Interviewer: The target is a heavy-metal-associated domain-containing protein from Gemmatimonadota.

Target sequence: METARLKIGGMTCGHCVETVEKVLQNQGGVRNATVHLDSGAADVEYDAGSIAPEQLIAAVEAEGYTAAIGGNSAGGAR

Starting antibody Fv, numbered sequentially along each chain: VH: EVQLLESGGGLVQPGGSLRLSCAASGFTFSNYIMSWVRQAPGKGLEWVSAIDSVFGLPYYADSVKGRFTISRDNSKNTLYLQMNSLRAEDTAVYYCAKINLDEEGKMFWGQGTLVTVSS VL: DIVMTQSPDSLAVSLGERATINCKSSQSLYDSYRKVNFLAWYQQKPGQPPKLLIYWASTRDSGVPDRFSGSGSGTDFTLTISSLQAEDVAVYYCQQGYSHKRTFGQGTKVEIK

The predicted pose of the binder on its target:
Amino acid sequence: METARLKIGGMTCGHCVETVEKVLQNQGGVRNATVHLDSGAADVEYDAGSIAPEQLIAAVEAEGYTAAIGGNSAGGAR
Amino acid sequence: EVQLLESGGGLVQPGGSLRLSCAASGFTFSNYIMSWVRQAPGKGLEWVSAIDSVFGLPYYADSVKGRFTISRDNSKNTLYLQMNSLRAEDTAVYYCAKINLDEEGKMFWGQGTLVTVSS
Amino acid sequence: DIVMTQSPDSLAVSLGERATINCKSSQSLYDSYRKVNFLAWYQQKPGQPPKLLIYWASTRDSGVPDRFSGSGSGTDFTLTISSLQAEDVAVYYCQQGYSHKRTFGQGTKVEIK
């Protein structure tokens, strides 16, 4: 299991966490996804043999958000 | 403490333009979603626009989409609202607001700046 | 868009008596992930910006007197002022933060009877 950190833009609502977490958790190969609204970040535990971080990004973008692979707490948290 | 100070309001003719500014202090500006909310004289509150903190993605109410542009300059801790093609119904006090999403989208408000669109 | 409807539009209450304001939303504001309702209450006095009183339907913001309380869930919410004071004369708004397009109730004016 590996962990990806994503930066997520467009989460301007209270319900946004549920939307983004569900879409990430529904991807095959994802074990857990945790979204942090204030930082605009998500931490995703995934099986690298089953899914790549780029596919996680595509899934989030399909819901109308913007996502990129983030470094340690990049952009939103600090 | 959080402080938001709006400026740039005034009297303008229909079809004209104004640029509003909001100077922010007391928090790490670049970490927060910023928003504009307006209130027409004697009326209730209407959300106008928001801009996210991560990529600067803008969102607009249908009533202003295509005419207003929200932007931010994180190096100056300043939020902007460019208002074009102004109409009489845009007359309002415009409030700058900071959104704290972890506390359920709590909004911290500035004092407002009056925009009057009149012939 | 989520429509927020307050009742009554205005309310006159004697000093020290209870004031009750209702707010209904056109859809549920309940979020099953955070197990909260994305409903806030604001107080606005003439010439001032709105001031937050309650968030998550029932959580008092810091510094708000305990005579202010919020209740409700889903689509039906209530703000209660248990013992009205002179400084509580204001317009009160409910506001949903559930969706991107935040919307406000039309406001309830509270006056001293």

Designer: Every structure and outcome here is computed, and no binding has been measured.

Interviewer: Is heavy L57Q, in CDR-H2, a predicted upgrade or downgrade for binding?

Designer: Neither; a sideways move. Leucine rests against target G9, whereas glutamine lies against neighboring G10. This loop contact seems to tolerate a polar side chain, but the parent sequence keeps leucine.

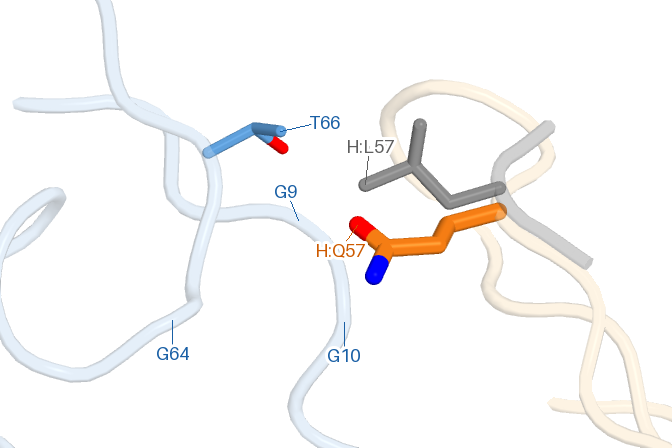
Heavy L57Q near target G9 and G10, with the old side chain gray, the new one orange and target residues blue. In every panel, a dashed line is a polar contact in that particular model; the discussion ignores those that don't recur across predictions.

Interviewer: How do heavy N100T and D102E, together with light F38W and H100Q, alter the modelled interaction?

Designer: It is enhanced, and this becomes the parent sequence. In CDR-H3, T100 now grazes target D38, while the longer E102 adds contact with target L37. Light W38 meets target G14 as phenylalanine did. Light Q100 keeps the hydrogen bond to target T12 but loses histidine's packing against T12 and C13. Light R34 also gains a salt bridge to target E21. This step alone cannot apportion the credit.

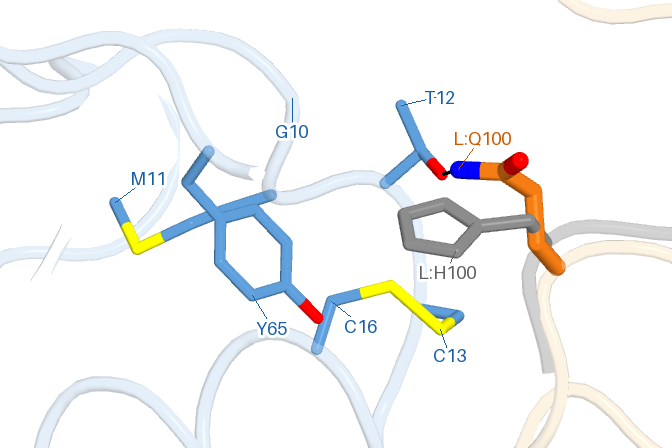
Light H100Q near target T12 and C13.

Interviewer: Is light Y98L, in CDR-L3, expected to gain or lose affinity?

Designer: Expected to lose it. Both residues make backbone hydrogen bonds to target G14 and H15, at the start of a helix. Tyrosine also covers both and hydrogen-bonds to target E18, whereas leucine covers only H15. The ring and hydroxyl probably both matter, so tyrosine stays.

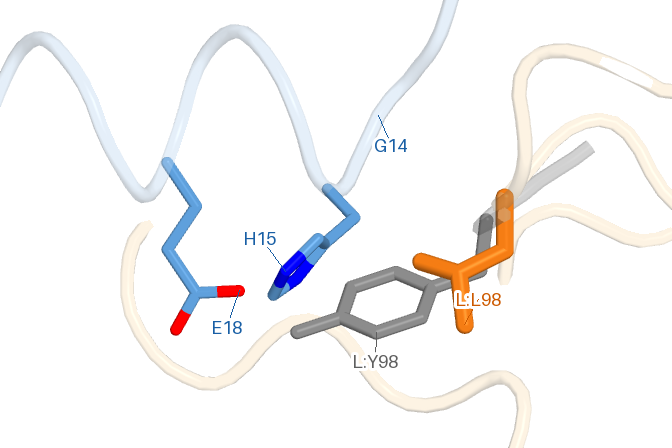
Light Y98L beside target G14, H15 and E18.

Interviewer: Is predicted binding preserved, improved or reduced following heavy Y59P?

Designer: Reduced. This CDR-H2 tyrosine lies across target G10 and T12, while proline only brushes T12. Proline offers less surface and may also strain the backbone. We keep tyrosine.

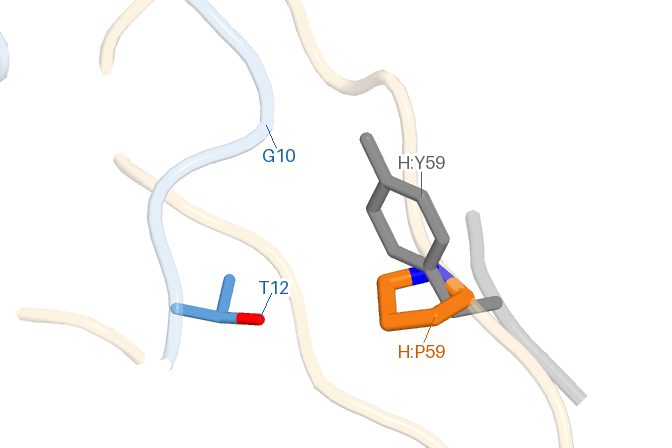
Heavy Y59P beside target G10 and T12.

Interviewer: Does combining heavy F55Y, L57V and L101V with light Y30F gain or lose predicted affinity?

Designer: It loses predicted affinity, and none is kept. Heavy Y55 retains target G9 and T66 but gives up K7 and I8, and V57 shifts from G9 to G10. Heavy V101 keeps its backbone bond to target D38 but loses leucine's contact with T12 and L37. Light residue 30 skims target E18 either way. Thinner packing is a plausible cause, though no single substitution can be blamed.

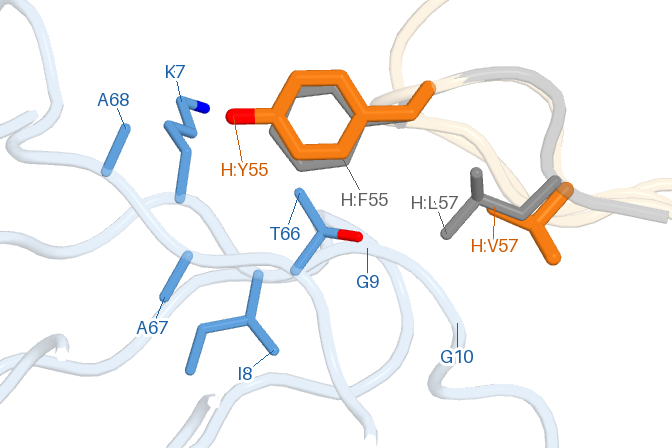
Heavy F55Y and L57V near target K7, I8, G9, G10 and T66.

Interviewer: Is heavy I33V, in CDR-H1, an expected upgrade or downgrade?

Designer: An upgrade, and it joins the parent sequence. Both side chains touch target T12, while heavy E102 gains a hydrogen bond to the target L37 backbone and light Q100 loses its bond to T12. The smaller valine may let the loops settle better, but the contacts give no clear explanation.

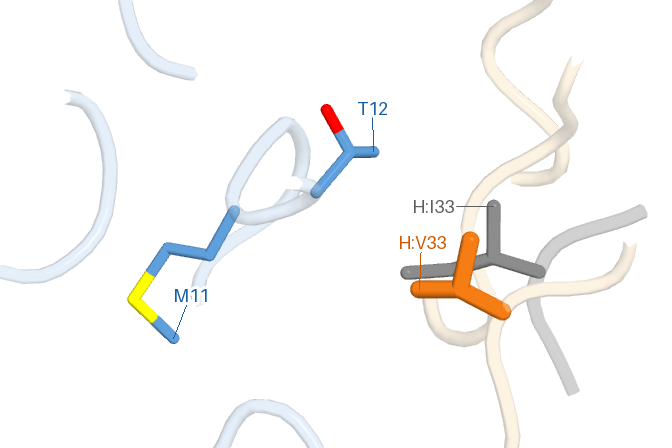
Heavy I33V beside target M11 and T12.

Interviewer: What do heavy Y32W and V54I, with light R34S and R102K, do to the predicted interaction?

Designer: It is greatly diminished, and the antibody shifts on the target. Heavy W32 loses tyrosine's contact with target D38, and light S34 loses arginine's salt bridge to target E21 and contact with L37. Heavy I54 adds target G9 to its contacts, while light K102 preserves the bond to the target T12 backbone. The losses at acidic residues are suspects, but neither is isolated. All are discarded.

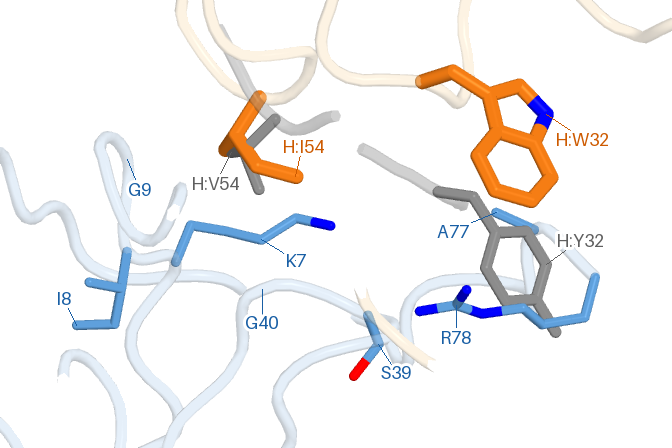
Heavy V54I and Y32W with target residues including K7, I8, G9 and G40.

Interviewer: Are heavy T100N and E102D, plus light D31I and Y33F, predicted to gain or lose affinity?

Designer: Predicted to lose it, so the parent sequence stands. Heavy N100 no longer reaches target D38, and D102 loses glutamate's hydrogen bonds to target L37 and D38. In CDR-L1, I31 removes a negative charge beside target E18 and adds contact with G14. Light F33 keeps target E21 but trades K22 for E18 and Q25. Any benefit there may be outweighed by the CDR-H3 losses.

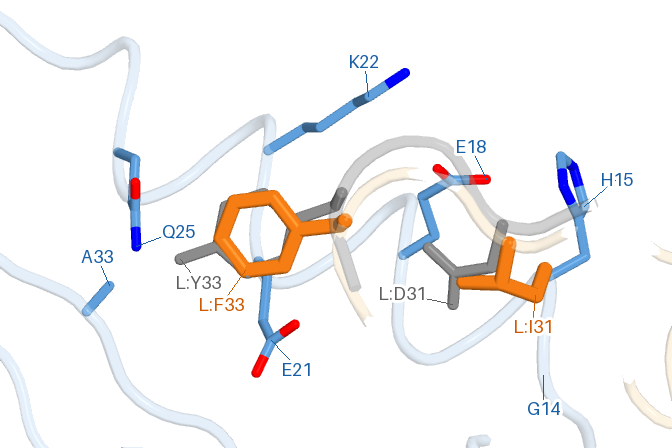
Light Y33F and D31I near target G14, E18, E21, K22 and Q25.

Interviewer: Now that heavy V33 is present, does light Y98L preserve, improve or reduce modelled binding?

Designer: It reduces it sharply. Leucine again loses the packing against target G14 and the hydrogen bond to E18, and this time the backbone bond to G14 goes too. Tyrosine stays, and its side chain may help position that backbone.

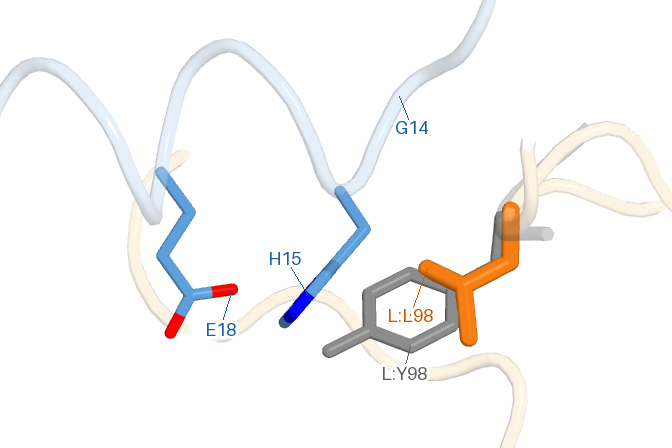
Light Y98L with target G14, H15 and E18.

Interviewer: Does heavy I99V gain or lose predicted affinity?

Designer: It loses predicted affinity, so isoleucine remains. Either residue makes only glancing contact with target D38, which leaves the result unexplained. Isoleucine may support CDR-H3 from within.

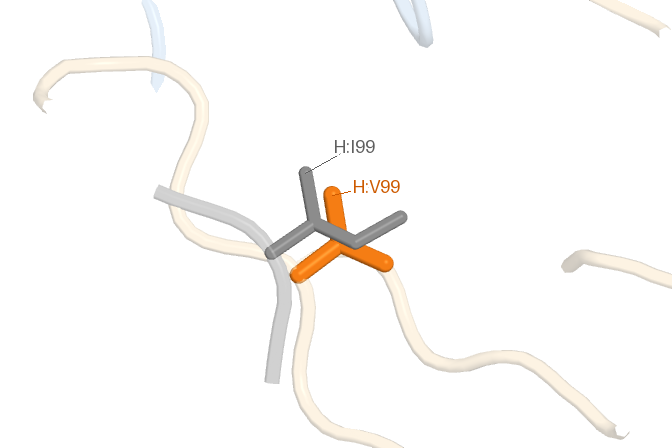
Heavy I99V, with no target residue close enough to draw.

Interviewer: Is heavy E102D alone a computed upgrade or downgrade?

Designer: A downgrade. Aspartate still hydrogen-bonds to target L37 and D38, still sits near D38's negative charge, and even adds contact with H36. However, light W38 loses target C13, light Y98 loses packing against G14, and light D31 loses packing against E18. Perhaps the shorter side chain changes how the antibody sits. Glutamate stays, and this result suggests it contributed to the earlier combined gain.

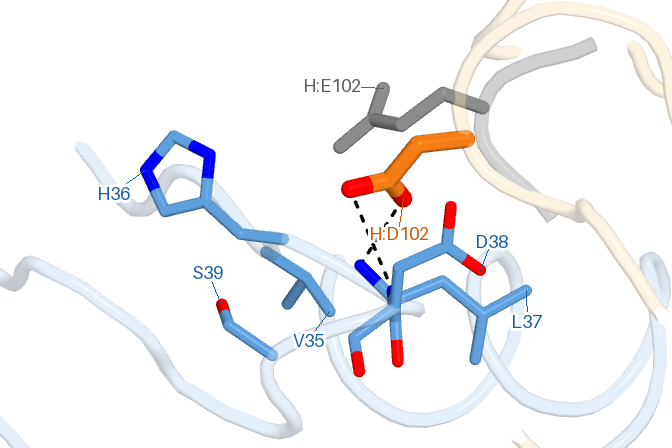
Heavy E102D beside target H36, L37 and D38.

Interviewer: How does heavy E104G, in CDR-H3, alter the predicted interaction?

Designer: It is greatly enhanced, giving a new parent sequence. Neither residue has a lasting contact with the target, so the effect appears indirect. Light Y98 gains packing against target E18 and light Q100 regains its bond to T12, though light W38 loses C13. Glycine may free the loop's backbone, or removing a negative charge may suit this acidic surface.

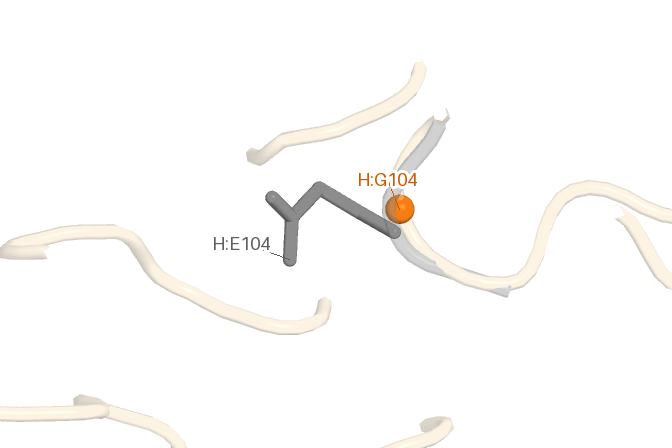
Heavy E104G, with no target residue near enough to be shown.

Interviewer: Is light W38Y, in CDR-L1, expected to gain or lose affinity?

Designer: Expected to lose a great deal. Tryptophan spans target G14 and V17, whereas tyrosine reaches only G14, and light S32 loses its hydrogen bonds to target E18. The larger ring probably fills the space along the helix better, so it stays.

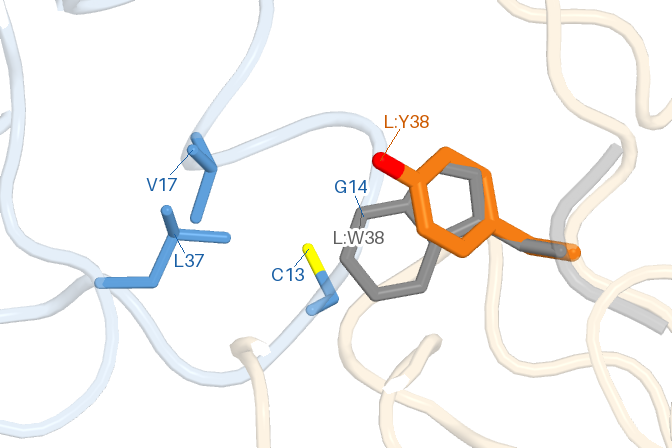
Light W38Y near target C13, G14, V17 and L37.

Interviewer: Is expected binding preserved, improved or reduced following light S99Y?

Designer: Preserved. This CDR-L3 serine scarcely meets target C13, while tyrosine leans against H15. There seems to be room for a ring but no net benefit, so the parent sequence keeps serine.

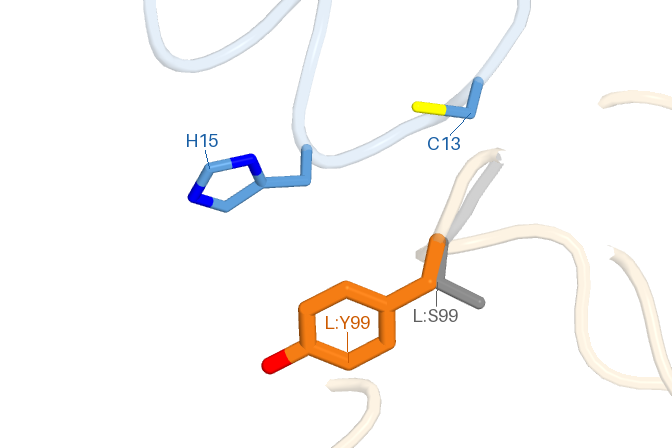
Light S99Y beside target C13 and H15.

Interviewer: Does light D31H gain or lose affinity in the predictions?

Designer: It loses modelled affinity, so aspartate stays. Aspartate sits near the like charges of target E18 and E21. Histidine removes that pairing and hydrogen-bonds to the backbone of target G14 and E18. Yet light S32 loses its backbone bond to E18, and light Y98 stops packing against it. Disturbing those neighbors may cost more than relieving the repulsion saves.

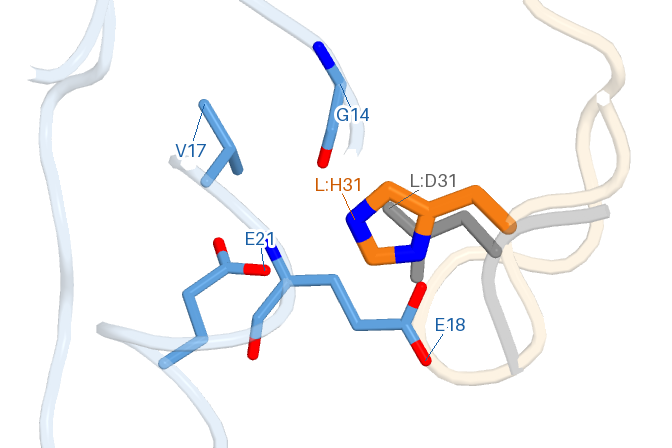
Light D31H near target G14, V17, E18 and E21.

Interviewer: Which design comes out best overall?

Designer: The one carrying heavy I33V, N100T, D102E and E104G with light F38W and H100Q. Its predicted binding is far better than the starting design's, and its interface is modelled with confidence.

Its sequence: VH: EVQLLESGGGLVQPGGSLRLSCAASGFTFSNYVMSWVRQAPGKGLEWVSAIDSVFGLPYYADSVKGRFTISRDNSKNTLYLQMNSLRAEDTAVYYCAKITLEEGGKMFWGQGTLVTVSS VL: DIVMTQSPDSLAVSLGERATINCKSSQSLYDSYRKVNWLAWYQQKPGQPPKLLIYWASTRDSGVPDRFSGSGSGTDFTLTISSLQAEDVAVYYCQQGYSQKRTFGQGTKVEIK

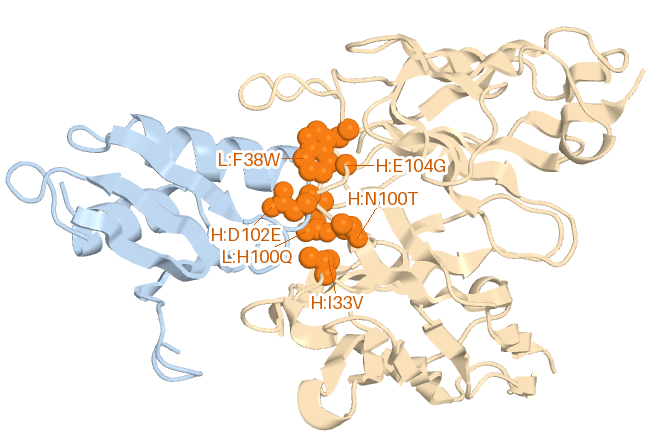
The whole final complex, with the target pale blue, the binder pale orange and side chains that differ from the start as orange spheres.

Interviewer: What does this target want from a binder?

Designer: Along the target helix, the predictions favor large aromatics: light W38 over G14 and V17, and light Y98 over G14 and H15 with a hydrogen bond to E18. They favor heavy Y59 and a compact heavy V33 against target T12, which light Q100 and R102 hold with hydrogen bonds. Around target L37 and D38, they favor heavy E102, with a glycine at heavy 104 just off the interface.

Heavy Y32, F55 and L101 and the light R34 salt bridge to target E21 look worth keeping, though they change only in combinations. Heavy 57 and light 99 tolerate the alternatives tried singly. The predictions argue against shrinking the key aromatics, shortening heavy I99 or E102, and assuming that an acidic residue near a target acid must be replaced.